# A nanobody against a DUF6957 protein from Colwelliaceae

The target is a DUF6957 domain-containing protein from Colwelliaceae: MNTVVSEWQIVTVIDEKGQSVGDVLFCTCIIDTRNRFQPGHYICTSRITHFNTYTCLIKTVTDSVYQVLGEGKRSTIELRYFSLLRQGFSPEQINALKGLPIVTM

The starting binder is a 122-residue nanobody: QVQLQESGGGLVQAGGSLRLSCAASGTTFSRNVLGWYRQAPGKERELVAGINSNGNTLYADSVKGRFTISRDNAKNTVYLQMNSLKPEDTAVYYCAVVSQRRRDSPDVEVYWGQGTQVTVSS

Here is the predicted structure of the unmutated complex.
């Protein structure tokens, strides 16, 4: 079961000591034939377990498979903002919304 | 050019309600984060509420449970329903659009409305 995605980034979640807690895929849905995601919506996946750079396939702890299109990037987010990432706010959007305490972690 | 116009502000007694509206032109809301910020005299502008393109929301702790943000993409309008208002909610409220560019940070641009005054009397 594949979801095709673009504008993707591998987001490393770090704790208050700067240690990695894990990586997730943040991306834009292009097509999902099971209609779990709407085209154009942001997706934040569960933790990445495998990335095959030859096939451009990313697998997650829930055994979901994402086909990534185009060039991706890597970013980092503090664990305290992870809930926003899970809700589909991009790292860039989270940074722009900062300036005052954000409600959830 | 992106233009944002807020409306719905005014004077209300503590415990009362107001609904703010923000209409946009020169852009569409479909991929942006829409937000409400407020600024009280002598204070920094603070985030009140945001809603993303997926429809998920966030709120400042001080308003959680009392305020509700919503969007109507067909009308290109974002709303803030404010219930159980307190004197400390008195501020100028600004609509904001957080535009996500395809490039890296800091490619995000923020567009602001002109503001609407909300005054909550005790």
């Amino acid at each position: 079961m594949n979801t095709v995605v673009s504008e993707w980034q591998i987001v490393t979640v770090i704790d208050e000591k700067g240690q990695s807690v894990g990586d997730v895929l943040f991306c834009t849905c292009i097509i999902d034939t099971r209609n779990r995601f709407q085209p154009g919506h942001y997706i934040c996946t569960s933790r990445i377990t495998h990335f095959n750079t030859y096939t451009c396939l990313i697998k997650t702890v829930t055994d979901s498979v994402y086909q990534v299109l185009g060039e991706g990037k890597r970013s980092t987010i503090e664990l305290r903002y992870f809930s926003l990432l899970r809700q589909g706010f991009s790292p860039e959007q989270i940074n722009a919304l900062k300036g005052l305490p954000i409600v959830t972690m | 050019q992106v233009q944002l116009q807020e409306s719905g502000g005014g004077l209300v007694q503590a415990g009362g309600s107001l609904r703010l509206s923000c209409a946009a032109s020169g852009t569409t809301f479909s991929r942006n984060v829409l937000g409400w910020y407020r600024q009280a005299p002598g204070k920094e502008r603070e985030l009140v509420a945001g809603i993303n393109s997926n429809g998920n929301t966030l709120y400042a702790d001080s308003v959680k449970g009392r305020f509700t943000i919503s969007r109507d993409n067909a009308k290109n309008t974002v709303y803030l329903q404010m219930n159980s208002l307190k004197p400390e909610d008195t501020a100028v409220y600004y609509c904001a659009v957080v535009s996500q560019r395809r490039r890296d940070s800091p490619d995000v641009e923020v567009y602001w409305g002109q503001g609407t005054q909300v005054t909550v009397s005790s």

The target site includes helical residues Leu84, Gln87, Glu92, Gln93, Ala96 and Leu97, along with loop residues Gly88, Phe89 and Ser90. It continues onto strands carrying Gln9, Phe26, Thr28, His41, Tyr42 and Lys73, with Glu7 in a nearby loop. Numbering is sequential along each chain and follows no antibody scheme.

All structures are computed, and binding effects are judged by a model's score for the interface, with nothing measured. Each variant makes one substitution in the running best, initially the starting nanobody, and is compared with it.

## The surface around target Phe89

L58Y, in CDR2, is predicted to bind more weakly. The binder's Leu58 rests against target Leu84 and Phe89, a nonpolar side chain on a nonpolar surface. Tyrosine brings a rigid ring and a hydroxyl, which may fit poorly there. The model cannot place this variant confidently, so its new contacts are unknown.

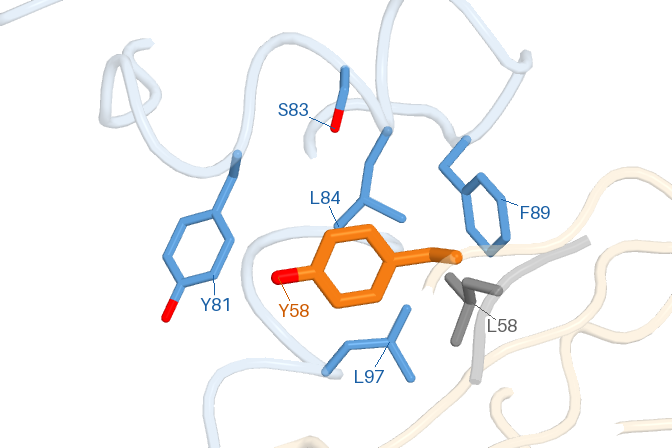
L58Y near target Leu84, Phe89 and Leu97, with the old side chain in gray, the new one in orange and target residues in blue. Each close-up shows one of several predicted models, with close polar atoms joined by dashes; the discussion ignores those that don't recur across predictions.

With V33Y, in CDR1, predicted affinity decreases sharply. The binder's Val33 nestles against target Phe89, Gln93 and Leu97. Tyrosine yields no reliable pose, plausibly because its ring needs much more room than valine occupies.

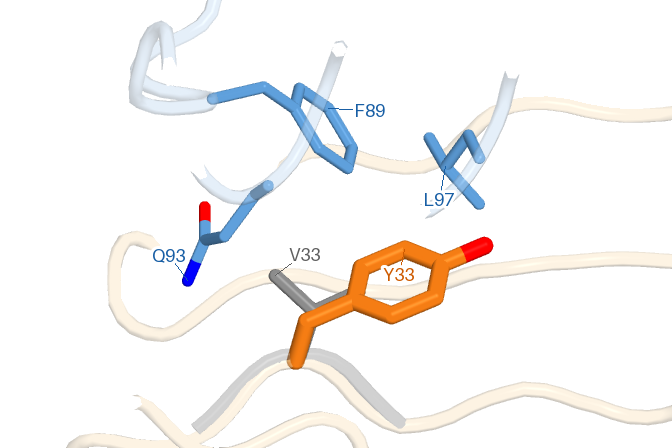
V33Y beside target Phe89, Gln93 and Leu97.

L58W is far inferior by the score. Again no dependable pose replaces leucine's packing on target Leu84 and Phe89. Tryptophan is hydrophobic but even larger than tyrosine, and its greater penalty suggests that shape limits what this position accepts.

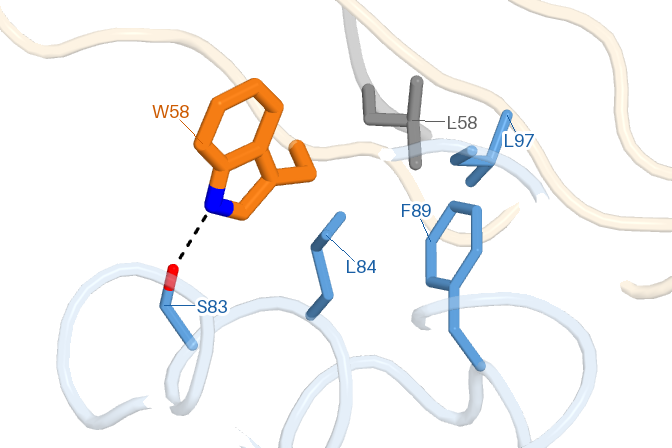
L58W beside target Leu84, Phe89 and Leu97.

N52W, in CDR2, is predicted to bind much more weakly. The binder's Asn52 hydrogen-bonds to the backbone of target Gln87 and Gly88 while leaning on Phe89. An indole is unlikely to reproduce the geometry of that small amide, and the variant's placement is uncertain.

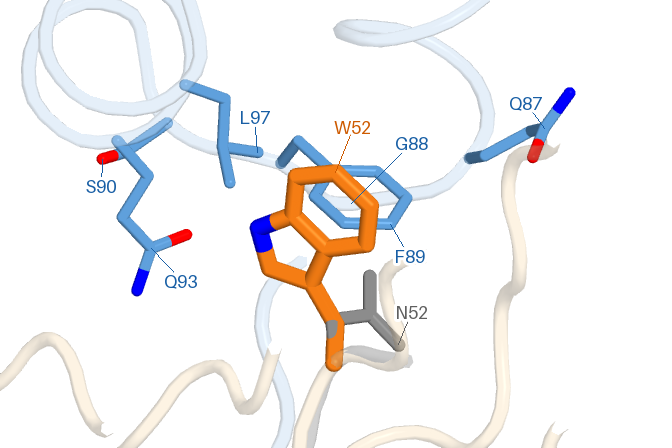
N52W, laid onto the earlier design's pose, near target Gln87, Gly88 and Phe89.

## CDR3 near target Lys73

Predicted affinity decreases with D104Y. The binder's Asp104 only grazes target Lys73, and the tyrosine variant has no trustworthy pose. Losing a negative charge near lysine might matter, but so faint a contact does not explain the result.

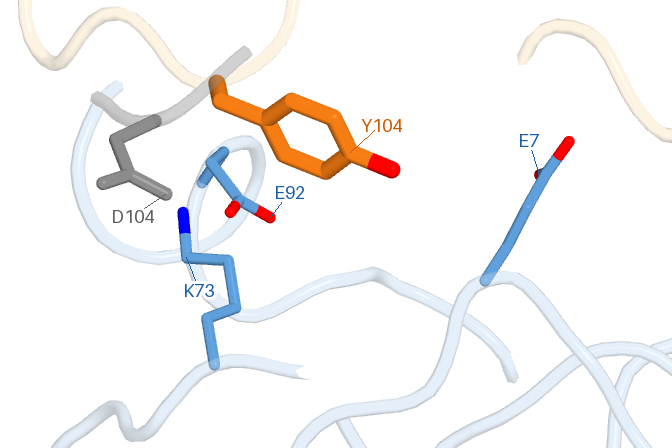
D104Y with target Glu7, Lys73 and Glu92.

## Where CDR1 and CDR2 meet the target

V33S is inferior by the score, though less so than V33Y. Serine is smaller and more polar than valine, so it probably covers target Phe89, Gln93 and Leu97 less well. No convincing pose is available to check this.

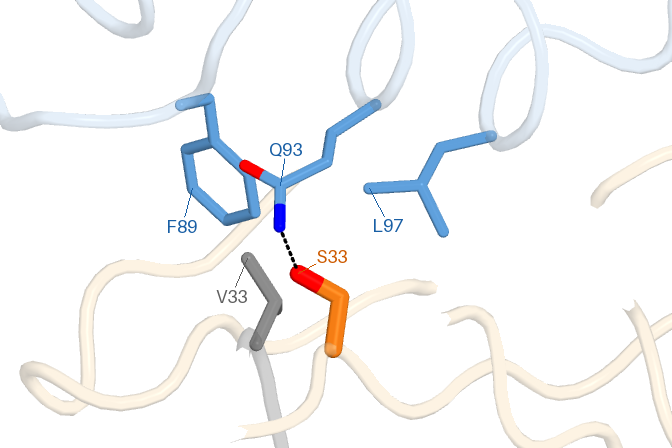
V33S beside target Phe89, Gln93 and Leu97.

For N54G, in CDR2, predicted affinity decreases steeply. The binder's Asn54 lies against target His41 and hydrogen-bonds to the backbone of Tyr42. Glycine has no side chain for either job and may also loosen the loop. The model does not settle on a pose.

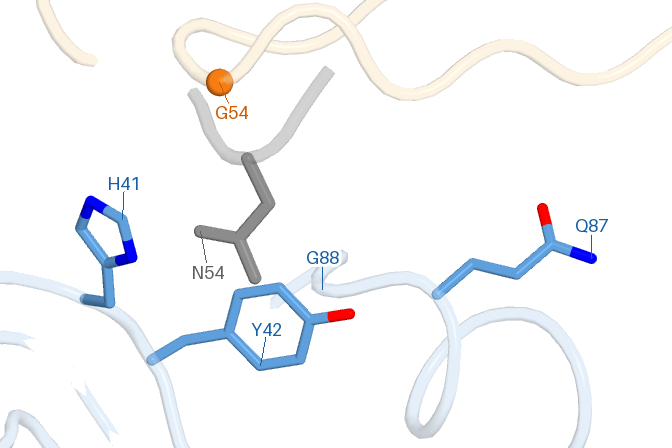
N54G near target His41, Tyr42, Gln87 and Gly88.

V33I is predicted to bind far more weakly. Isoleucine keeps valine's branching and hydrophobicity and adds just one carbon, yet the packing on target Phe89, Gln93 and Leu97 gives way to an uncertain pose. Together, tyrosine, serine and isoleucine suggest a snug space where overfilling costs more than underfilling.

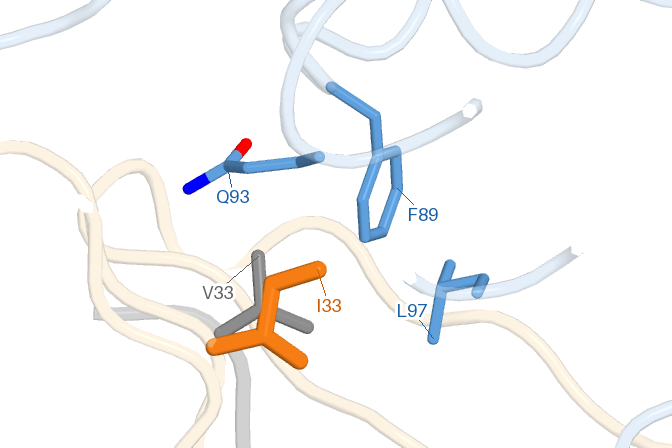
V33I against target Phe89, Gln93 and Leu97.

N56G, in CDR2, is predicted to bind much more tightly and becomes the running best. The binder's Asn56 packs against target Gln87 and hydrogen-bonds to its backbone, whereas Gly56 merely brushes Gln87 and Phe89.

The gains lie elsewhere. The backbone of binder Thr57 now hydrogen-bonds to target Gln87, and the backbone of binder Arg103 to target Glu7 and Gln9, although binder Asn54 loses its packing on target His41. Glycine's small size and conformational freedom may let the nanobody seat itself better. A side chain can make a hydrogen bond and still be a poorer choice than none.

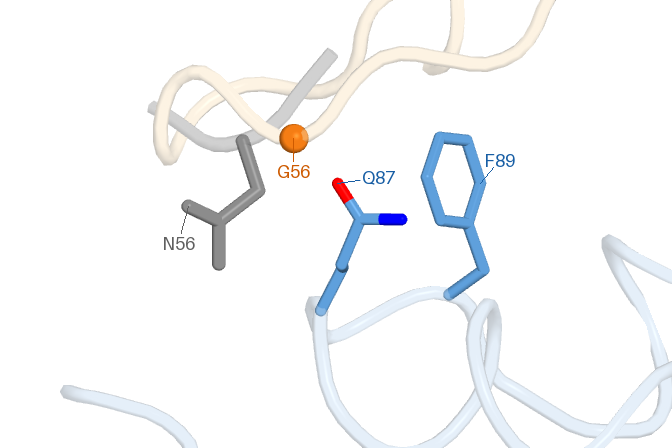
N56G beside target Gln87 and Phe89.

## Around target Glu7

R102S, in CDR3, is far inferior by the score to the new running best. The binder's Arg102 packs against target Glu7 and forms a salt bridge with it, while the short, neutral serine makes no lasting contact.

The pose also shifts. Binder Val33 and Tyr37 lose, respectively, their packing and hydrogen bond with target Leu97, and binder Arg103 trades its backbone hydrogen bond to Glu7 for packing. Binder Gln100 gains packing on target Glu92. Arg102 therefore seems to help orient the whole nanobody.

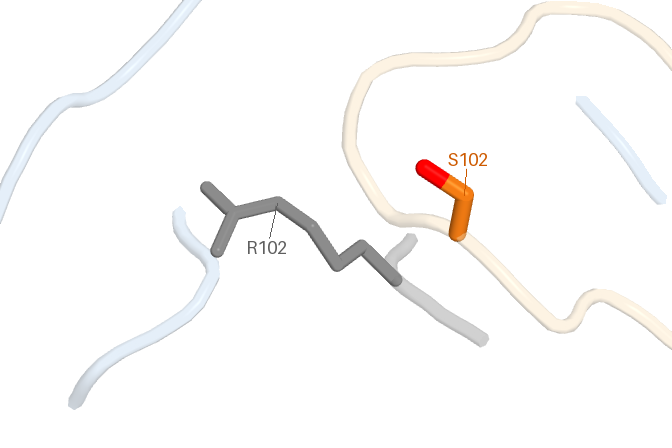
R102S, with the old binder laid onto the new pose and no target residue close enough to draw.

With R31N, in CDR1, predicted affinity increases, and this variant takes over as the running best, carrying N56G with it. The binder's Arg31 has a salt bridge to target Glu7 and a hydrogen bond from its own backbone to Gln93. Asn31 keeps only the latter, so the contacts alone do not explain the gain. Perhaps a long, charged side chain here crowds CDR3, which also approaches Glu7. Salt bridges to the same target residue need not be equally valuable.

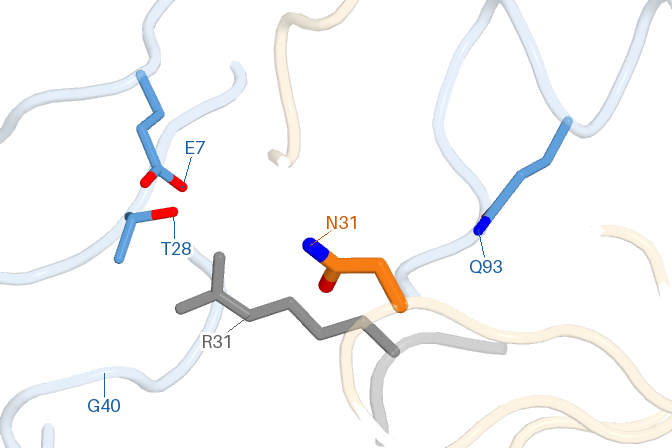
R31N with target Glu7, Thr28, Gly40 and Gln93.

## Beside target Gln87 and Phe89

V33P is predicted to bind much more weakly than the running best with Asn31 and Gly56. Proline is close to valine in size, but its ring constrains the backbone and removes an amide hydrogen. That may spoil the close fit on target Phe89, Gln93 and Leu97, though the pose is too uncertain to tell.

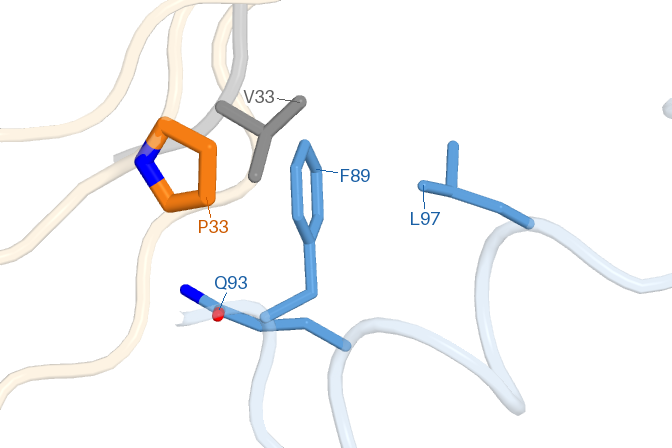
V33P beside target Phe89, Gln93 and Leu97.

N52D causes a large decrease in predicted affinity. In the running best, binder Asn52 hydrogen-bonds to the backbone of target Gln87 and packs on Phe89. Aspartate has nearly the same shape, but it is charged and cannot donate a hydrogen bond to a backbone carbonyl. No reliable pose emerges, and the likely lesson is that the neutral amide matters.

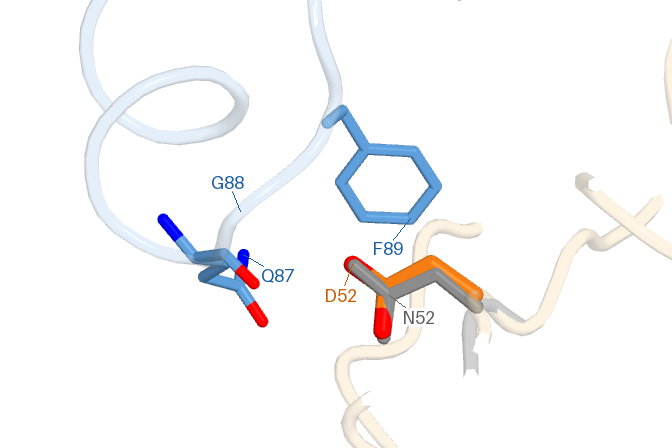
N52D, laid onto the earlier design's pose, near target Gln87, Gly88 and Phe89.

By the score, G56T is greatly inferior. The binder's Gly56 lightly touches target Gln87 and Phe89, and the threonine variant cannot be placed with confidence. Since glycine also outperforms asparagine, this spot probably needs either free space or a backbone shape that side chains disfavor.

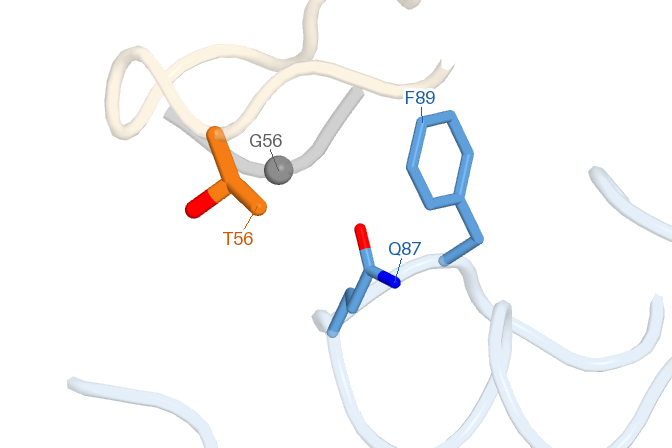
G56T beside target Gln87 and Phe89.

Predicted affinity decreases markedly with N52V, and no firm pose is found. Valine might pack on target Phe89, but it cannot supply asparagine's hydrogen bond to the Gln87 backbone. The tryptophan, aspartate and valine results all fit a need for a compact, neutral hydrogen-bond donor.

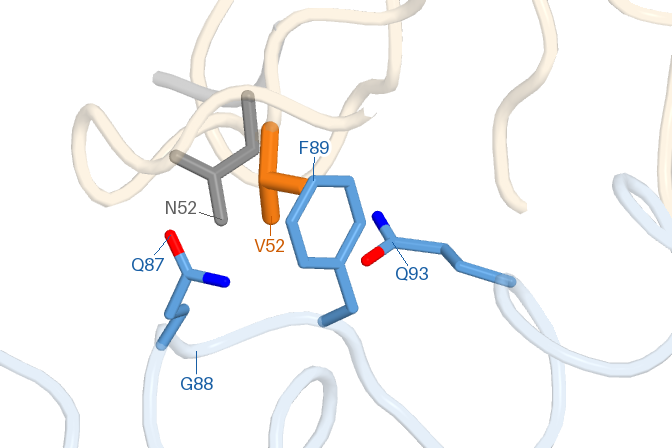
N52V, laid onto the earlier design's pose, near target Gln87, Gly88, Phe89 and Gln93.

## CDR3 on the target's strands

R103S is predicted to bind far more weakly. The binder's Arg103 packs on target Phe26 and Tyr42 and hydrogen-bonds to Thr28 and the backbone of Gly40, while its own backbone bonds to Glu7 and Gln9. Serine holds no stable contact, and new packing between binder Arg45 and target Leu100 does not compensate. Arginine probably suits this spot because its long chain can lie against aromatic rings while its tip reaches polar partners.

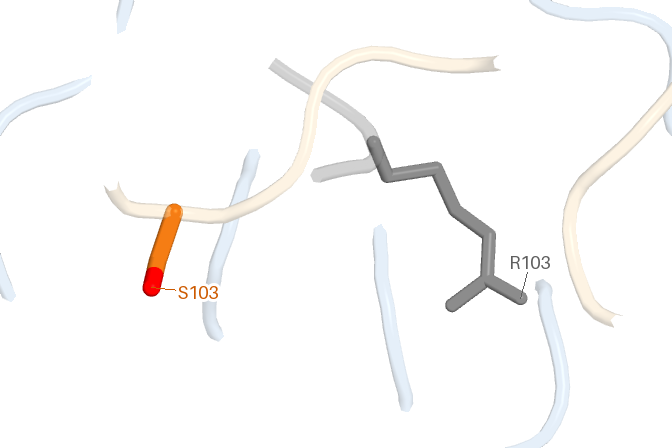
R103S, with the old binder laid onto the new pose and no target residue near enough to show.

## What the target asks of a binder

The best design overall carries N56G and R31N: QVQLQESGGGLVQAGGSLRLSCAASGTTFSNNVLGWYRQAPGKERELVAGINSNGGTLYADSVKGRFTISRDNAKNTVYLQMNSLKPEDTAVYYCAVVSQRRRDSPDVEVYWGQGTQVTVSS

It is predicted to bind much more tightly than the starting nanobody, and its modelled interface is moderately confident.

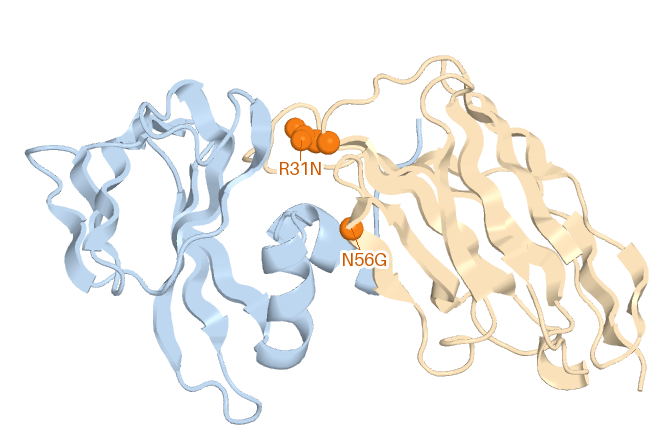
The final complex, with the target in pale blue, the binder in pale orange and the side chains that differ from the start as orange spheres.

Around target Phe89, the predictions favor closely fitting aliphatic side chains: binder Val33 toward Gln93 and Leu97, and binder Leu58 toward Leu84. Framework Leu47 also covers target Leu97, although no variant tests it. In CDR2, they favor the amide of Asn52 for the target's Gln87 backbone, Asn54 beside target Tyr42, and glycine at 56, which accompanies a backbone hydrogen bond from binder Thr57 to Gln87.

In CDR3, the predictions favor long, basic side chains: Arg102 against target Glu7, and Arg103 across Phe26, Thr28, Gly40 and Tyr42. They also prefer aspartate to tyrosine at binder position 104, and asparagine to arginine at 31.

The changes they disfavor are aromatic rings at binder positions 33, 52 and 58, even modest departures from Val33 or Asn52, a side chain at 56, and trimming Asn54, Arg102 or Arg103.